Nanobody variants against a STAS/SEC14 domain-containing protein

The target is a STAS/SEC14 domain-containing protein from Alphaproteobacteria.

Target sequence: MKHAGFEIEIDRDRDILTLRYVGTLTFDVAQRALETCFSDPAVTASTLVLLDTTSAHVHEIDVSWLRRYQAYKDARGYPPQLTALVVSRYEGNQLLGQLWAAMRAMKTPESAGVFTDEQAAIDWLLERRVTPMSATMSA

Starting nanobody, numbered sequentially along the chain: QVQLVESGGGLVQPGRSLRLSCAASGYTGKILMMAWYRQAPGKQRELVASIVGESFTMYADSVKGRFTISRDNGKNTVYLQMNSLKPEDTAVYYCNVGAPQYWGQGTQVTVSS

Modelled complex:
């Protein structure tokens, strides 16, 4: 389903929500994407999320933006979901993705992964759902 | 292929220091994020410290001012300097690198009288 600045798709068989940002990723676009996803009754705390920014321009995103984004999610009570973020191979985008994952890990450990390959991201999501991380999460 | 090897753990008295090391091998390309996690018995694993890029660091509140994360980019090695250790720091400490995400086997740190 296409929206201004993002596309969503739900794979009901695998319980994967795919969120793809397209164009300039502003805070308003991200806010609308969150609201759209969490308004769908198929989306729950157990939904796996494939988050794709490979076709997005992320130049507006810095530490302040990421803090605001997390505060918005907290204020709305949106549950953390296991999320694989797919970023472009450009080093700046990879660094930004790793910053996002590190900030998320401070509150919800083990809920985020960062990838440059979509299939690797999907494989990671499916593996983590089948083999829940417990005392062996180091492995 | 990719291996993360932690070292430097052990048994120490409160107030003492330890330095953990984690060497990544078999990794191709630049490692952009390195981190330390810990897990105490009966608790959930928590992020202790991370370093993104060369110098952007973050710390858990419980370790700020006592622990310092650093890295040697020439060796793909991350360090955790742990000063003023307390019994509540007792845990298995795990090395982590991102993109793609890899984990070490863990090293035990025990702080007790």
């Amino acid at each position: 389903m296409k929206h201004a600045g993002f596309e969503i798709e739900i794979d009901r068989d695998r319980d994967i929500l795919t969120l793809r940002y397209v164009g300039t990723l502003t805070f308003d676009v991200a806010q609308r994407a969150l609201e759209t996803c969490f308004s769908d009754p198929a989306v729950t705390a157990s939904t796996l999320v494939l988050l794709d920014t490979t076709s997005a321009h992320v130049h507006e995103i810095d530490v302040s933006w990421l803090r605001r984004y997390q505060a918005y999610k907290d204020a709305r009570g949106y549950p953390p979901q296991l999320t694989a973020l797919v970023v472009s191979r450009y080093e700046g985008n990879q660094l930004l993705g790793q910053l996002w994952a590190a900030m998320r890990a401070m509150k919800t450990p083990e809920s985020a992964g960062v990838f440059t390959d979509e299939q690797a991201a999907i494989d990671w999501l499916l593996e983590r759902r089948v083999t829940p991380m417990s005392a062996t999460m180091s492995a | 292929q990719v291996q993360l090897v932690e070292s430097g753990g052990g048994l120490v008295q409160p107030g003492r220091s330890l330095r953990l090391s984690c060497a990544a091998s078999g990794y191709t390309g630049k490692i952009l994020m390195m981190a330390w996690y810990r897990q105490a018995p009966g608790k959930q694993r928590e992020l202790v410290a991370s370093i993104v890029g060369e110098s952007f660091t973050m710390y858990a509140d419980s370790v700020k001012g006592r622990f310092t994360i650093s890295r040697d980019n020439g060796k793909n090695t991350v360090y955790l300097q742990m000063n003023s250790l307390k019994p509540e720091d007792t845990a298995v400490y795990y090395c982590n690198v991102g993109a793609p995400q890899y984990w070490g086997q863990g090293t035990q740190v025990t702080v007790s009288s």

All structures and outcomes here are computed predictions, and none comes from an assay.

The first variant applies M33Y/G53W/P100A to the starting binder, the initial baseline. Met33 in CDR1 rests against the target's Gln98, while Gly53 in CDR2 and Pro100 in CDR3 only graze target Leu95 and Val114, respectively. The variant ranks far lower and has no reliable binding pose. The added aromatic rings may crowd the target helix, though no single change can be blamed.

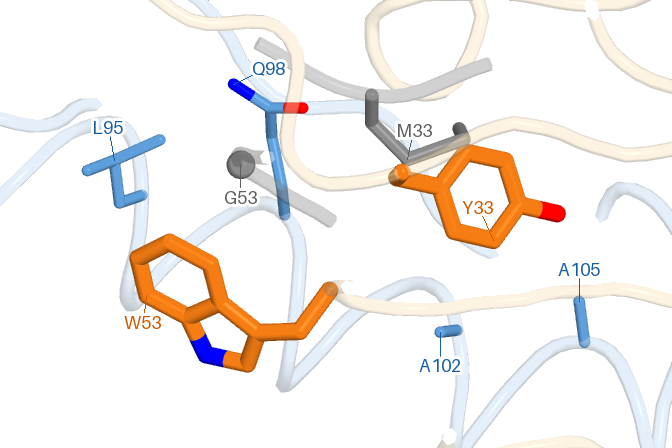
M33Y and G53W near target Leu95, Gln98 and Ala102, with old side chains gray, new ones orange and target residues blue. In every panel, a dashed line is a polar contact in that particular model; the description keeps to bonds found in a majority of the models.

G98Y/A99V/Q101D alters CDR3, where Gly98 brushes the target's Gln98, Ala99 brushes its Gln98 and Val114, and Gln101 skims its Ala112 and Gly113. The calculation strongly disfavors this set and cannot place it with confidence. Larger side chains may not fit where the loop approaches the target.

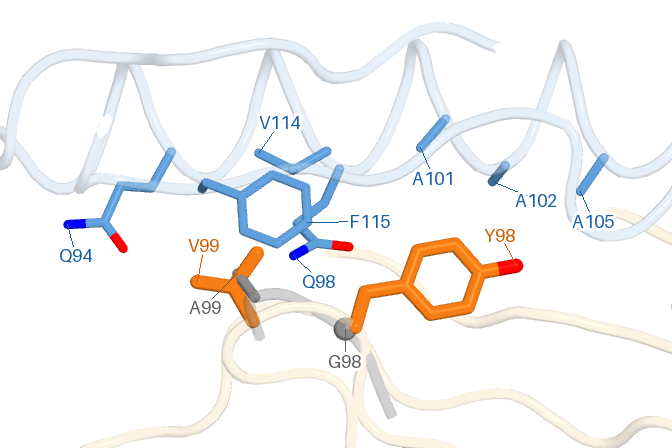
G98Y and A99V beside target Gln98, Val114 and Phe115.

In M58Y/G98H/A99Y, the same small residues at binder positions 98 and 99 change along with Met58, which lies against target Ala102 and Met103. Predicted binding is much weaker, again without a dependable pose. Every replacement carries a ring, so crowding is plausible, but its location is unresolved.

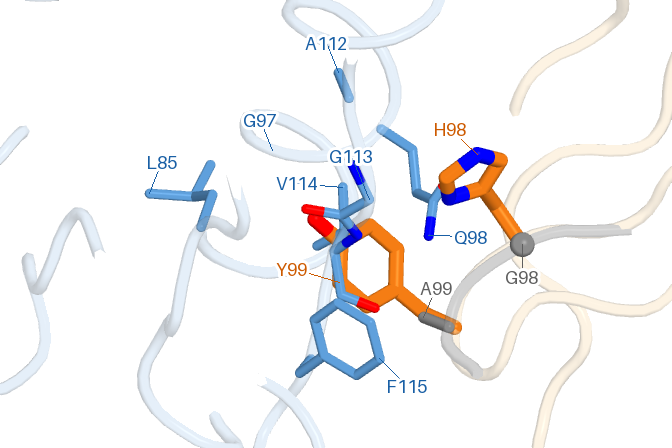
A99Y and G98H laid onto the baseline pose, near target Gln98, Gly113 and Val114.

V52T/Q101F replaces Val52, which meets Leu95, Gln98 and Leu99 on a target helix, and the loosely engaged Gln101. These changes are expected to hurt greatly. No trustworthy pose emerges, leaving open whether the hydroxyl at 52 or the ring at 101 is responsible.

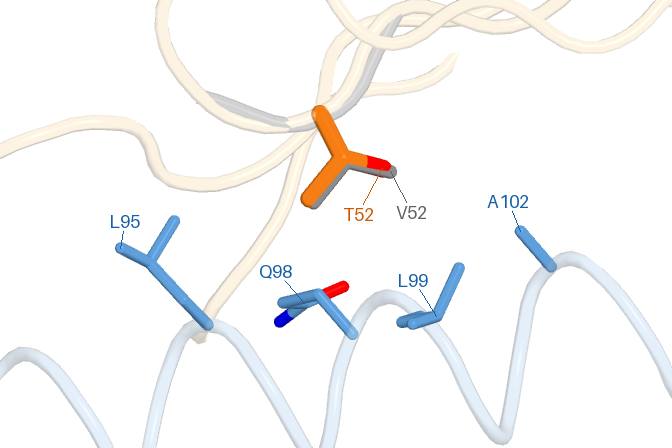
V52T laid onto the baseline pose, facing target Leu95, Gln98 and Leu99.

V52T/G98N pairs the same change at the helix-facing Val52 with one at Gly98, which lightly touches the target's Gln98. This variant ranks higher and becomes the baseline. Thr52 keeps valine's partners and Asn98 settles against target Gln98, while binder Met58 gains target Met106 and binder Pro100 gains target Gly113. A modest polar side chain may fill space beside the glutamine. Since threonine is tolerated here, Q101F is the likelier problem in the previous variant.

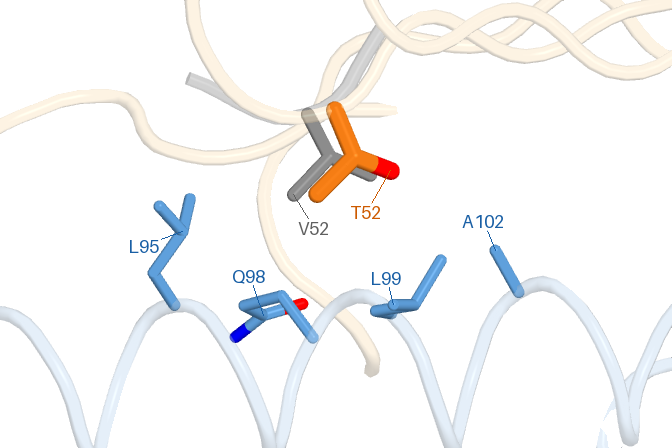
V52T among target Leu95, Gln98, Leu99 and Ala102.

Next comes T52I/M58L. Thr52 contacts target Leu95, Gln98 and Leu99, and Met58 spans target Ala102, Met103 and Met106. The calculation favors the pair, and both changes are carried forward. Ile52 touches Gln98 and Leu99, Leu58 keeps Ala102 and Met103, and binder Asn98 loses its contact with the target's Gln98. The contacts do not explain the gain, although branched hydrocarbon side chains plausibly suit this largely nonpolar helix face.

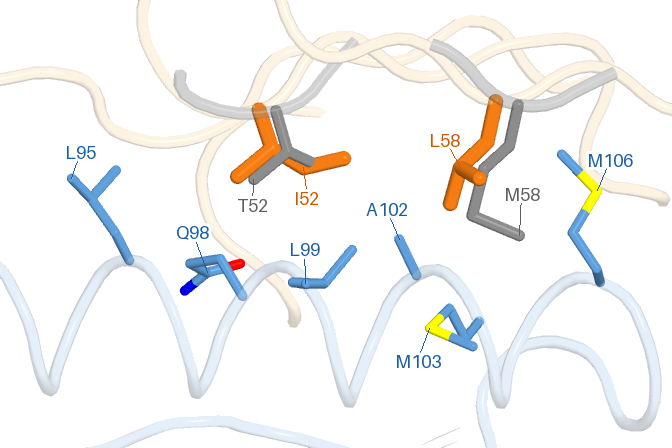
T52I and M58L along target Leu95, Leu99, Ala102, Met103 and Met106.

M33Q/Y59L changes Met33, which lies against target Gln98, and Tyr59, at the fringe of target Met106. The ranking is essentially unchanged, so the baseline stays. Gln33 keeps the contact and Leu59 remains peripheral, suggesting that neither the sulfur nor the ring is essential.

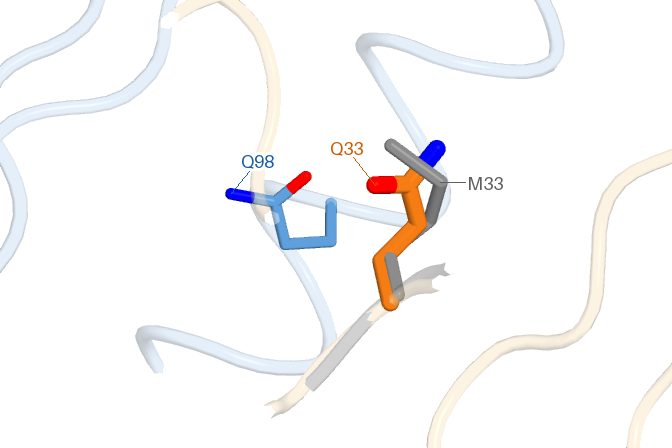
M33Q next to target Gln98.

In the baseline for S50N/I52T/P100V, Ser50 grazes target Ala102, Ile52 meets target Gln98 and Leu99, and Pro100 sits against target Gly113, Phe115 and Trp124. The variant is predicted to bind more weakly. Asn50 presses on Ala102, Thr52 trades Leu99 for Leu95, and Val100 contacts Glu110 and Trp124. The backbone hydrogen bond from binder Ala99 to the target strand at Val114 disappears. Putting polar groups against the nonpolar helix face may be part of the cost.

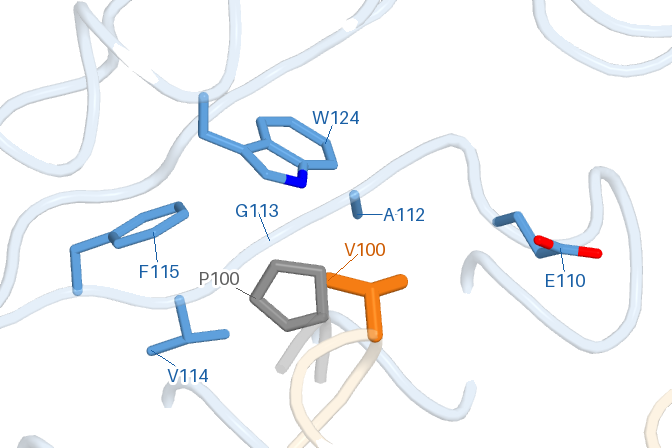
P100V near target Glu110, Gly113, Phe115 and Trp124.

L32I/I52T involves Leu32, which touches target Gln94 and Leu95, and Ile52, on target Gln98 and Leu99. It ranks lower than the baseline. Thr52 keeps its partners, and binder Ile32 and Asn98 both pick up the target's Gln98, so added contact is no guarantee of improvement. Threonine's smaller nonpolar surface or the altered branching at 32 could account for the decline.

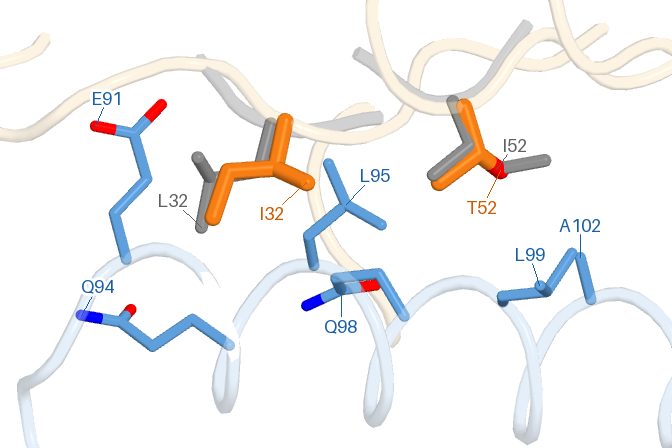
I52T and L32I facing target Gln94, Leu95, Gln98 and Leu99.

M33E/I52V/L58M places an acid at Met33, beside target Gln98, and restores the starting residues at Ile52 and Leu58, which cover the target helix from Gln98 to Met103. The combination is disfavored. The replacements keep their partners, Met58 regains target Met106, and the backbone of binder Asn98 bonds to target Gln98. However, binder Ala99 loses its hydrogen bonds to target Gln98 and Val114. A disturbed CDR3 or a partly buried charge may contribute.

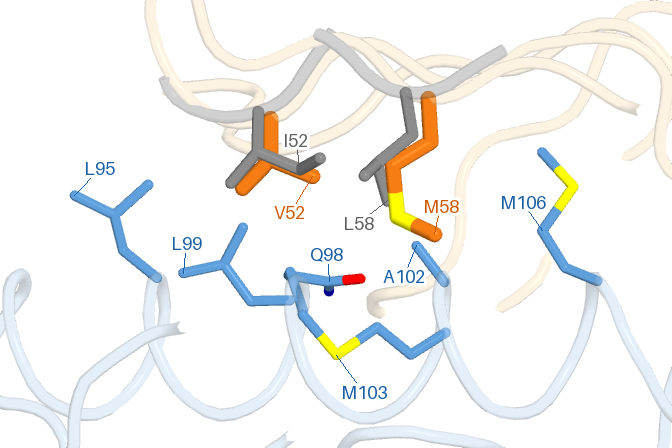
I52V and L58M against target Leu99, Ala102, Met103 and Met106.

S50N/P100V keeps Ile52 while changing Ser50, at the edge of target Ala102, and Pro100, on target Gly113, Phe115 and Trp124. It ranks far lower. Asn50 contacts Ala102, Val100 shifts to Glu110 and Trp124, and binder Ile52 loses target Gln98. The backbone bond between binder Ala99 and target Val114 goes, although binder Gln101 bonds to that valine's backbone. The penalty is larger than with Thr52 present, so Asn50 and Ile52 may compete for room.

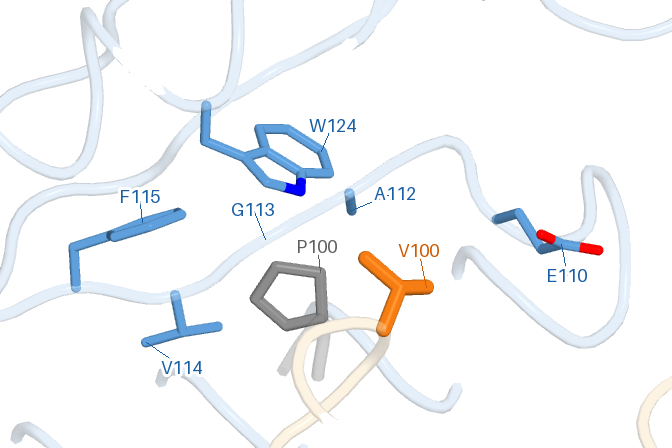
P100V beside target Glu110, Val114 and Trp124.

S50I/F56W enlarges Ser50, close to target Ala102, and Phe56, which lies against target Val63 and Leu99. The predicted result is much weaker binding. The pose shifts, with Ile50 against Ala102 and Trp56 retaining only Leu99. Binder Leu58 loses target Met103, and binder Ala99 touches target Val114 but loses their backbone bond. Extra bulk probably displaces the binder, and both larger residues tried at 50 appear only in lower-ranking variants.

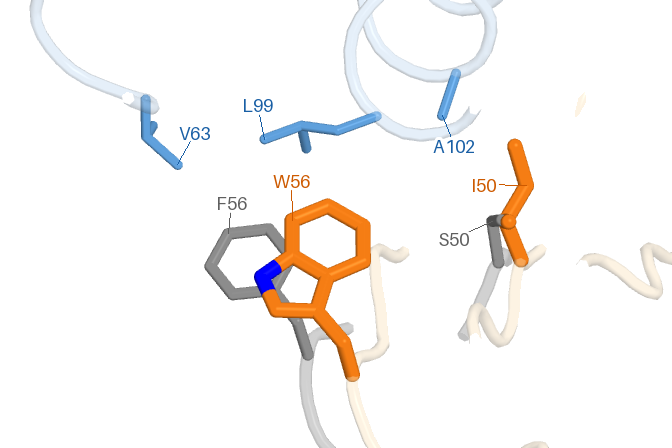
F56W and S50I near target Val63, Leu99 and Ala102.

M33Q/P100V/Q101L changes Met33, on target Gln98, Pro100, on target Gly113, Phe115 and Trp124, and Gln101, which has no steady partner. This variant is predicted to bind more tightly and takes over as the baseline. Gln33 keeps Gln98, Val100 meets Glu110 and Trp124, and Leu101 reaches Phe115. Binder Leu32 gains target Glu91, while binder Ala99 again loses its backbone bond to target Val114. Leucine may compensate by covering the phenylalanine that position 100 leaves, though no variant isolates its effect.

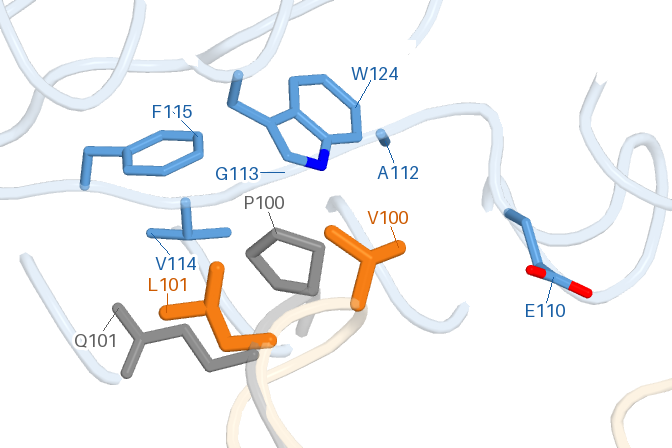
P100V and Q101L near target Glu110, Phe115 and Trp124.

L32W/Q33L alters CDR1, where Leu32 touches target Glu91, Gln94 and Leu95, and Gln33 touches target Gln98. The calculation disfavors it by a wide margin. Trp32 adds Gln98 and a hydrogen bond to Gln94, and Leu33 adds Ala102. Elsewhere, binder Lys30, Leu47 and Ile52 lose close contact with target Glu91, Ala102 and Leu95, respectively. The new residues may gain their contacts by unseating others.

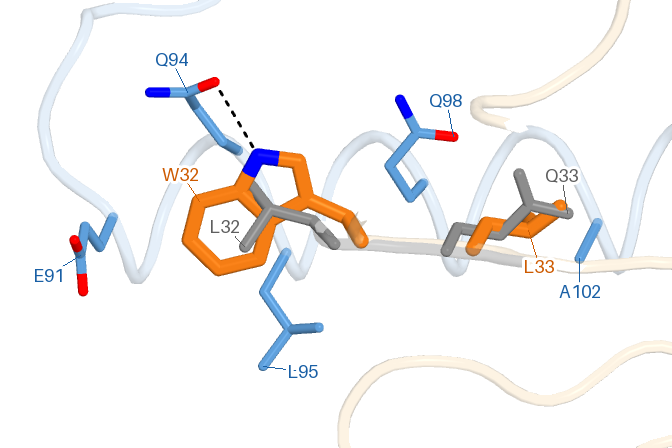
L32W and Q33L along target Glu91, Gln94, Leu95, Gln98 and Ala102.

Q33Y/L58M replaces Gln33, against target Gln98, and Leu58, against target Ala102 and Met103. It ranks far below the baseline and cannot be positioned reliably. Met58 is compatible with a pose in earlier designs, whereas Tyr33 appears only in variants without one, making the ring the likelier cause.

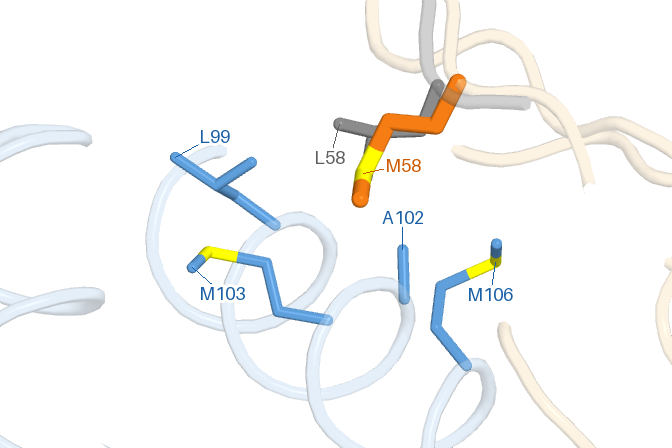
L58M near target Ala102, Met103 and Met106.

L32P/V100S changes Leu32, which covers target Glu91, Gln94 and Leu95, and Val100, which meets target Glu110 and Trp124. The pair is expected to hurt. Pro32 touches only Gln98, and binder Lys30 loses close contact with Glu91. Ser100 bonds to the backbone of target Ala112 but leaves Trp124. That hydrogen bond apparently cannot offset the lost nonpolar contact.

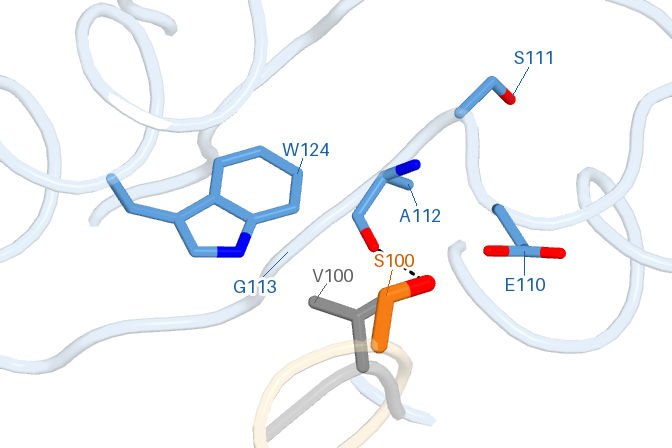
V100S near target Glu110, Ala112 and Trp124.

G53P/Y59V concerns Gly53 and Tyr59, which only skim target Leu95 and Met106, respectively. The variant ranks lower. Pro53 now rests on Leu95 and Val59 stays marginal, but binder Ile52 loses Leu95 and binder Leu32 loses target Glu91. Proline may stiffen CDR2 in a shape that disturbs its neighbors.

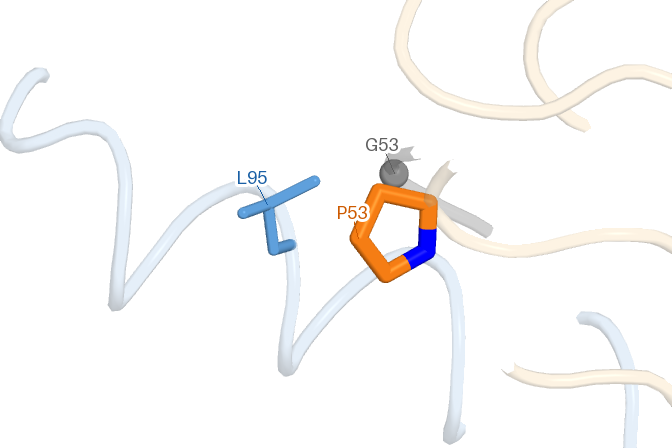
G53P beside target Leu95.

The best design overall is the baseline established by M33Q/P100V/Q101L. It differs from the start by M33Q/V52I/M58L/G98N/P100V/Q101L, ranks far higher than the start, and has a confidently predicted interface.

Final sequence: QVQLVESGGGLVQPGRSLRLSCAASGYTGKILQMAWYRQAPGKQRELVASIIGESFTLYADSVKGRFTISRDNGKNTVYLQMNSLKPEDTAVYYCNVNAVLYWGQGTQVTVSS

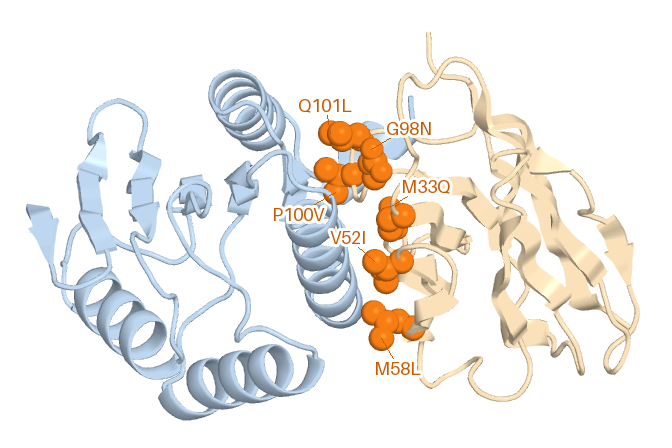
The whole final complex, with the target pale blue, the binder pale orange and side chains that differ from the start as orange spheres.

The predictions favor moderately sized nonpolar side chains along the target helix. Binder Leu32 covers target Glu91, Gln94 and Leu95, Ile52 covers Leu95, Gln98 and Leu99, and Phe56 meets Val63 and Leu99. Binder Leu58 lies on Ala102 and Met103, with framework Leu47 on Ala102, Ala105 and Met106. The target's Gln98 accepts a slender, uncharged neighbor at binder position 33, either glutamine or methionine, and a hydrogen bond from the backbone of binder Ala99.

In CDR3, the calculation favors Val100 against target Trp124 together with Leu101 against target Phe115. Asparagine at binder position 98 arrives in a favored pair but has no steady contact in the final model. Binder Lys30 and Arg45 form salt bridges with target Glu91 and Glu110, respectively, which suggests keeping them positive, though neither is varied.

The predictions argue for keeping binder positions 50, 53 and 99 small and against introducing aromatic rings at 32, 33, 53, 58, 98, 99 or 101, or enlarging the one at 56. Because every variant combines changes, these cautions are inferences about individual positions. Overall, the calculation favors side chains that fit without dislodging their neighbors over those that simply reach more of the target.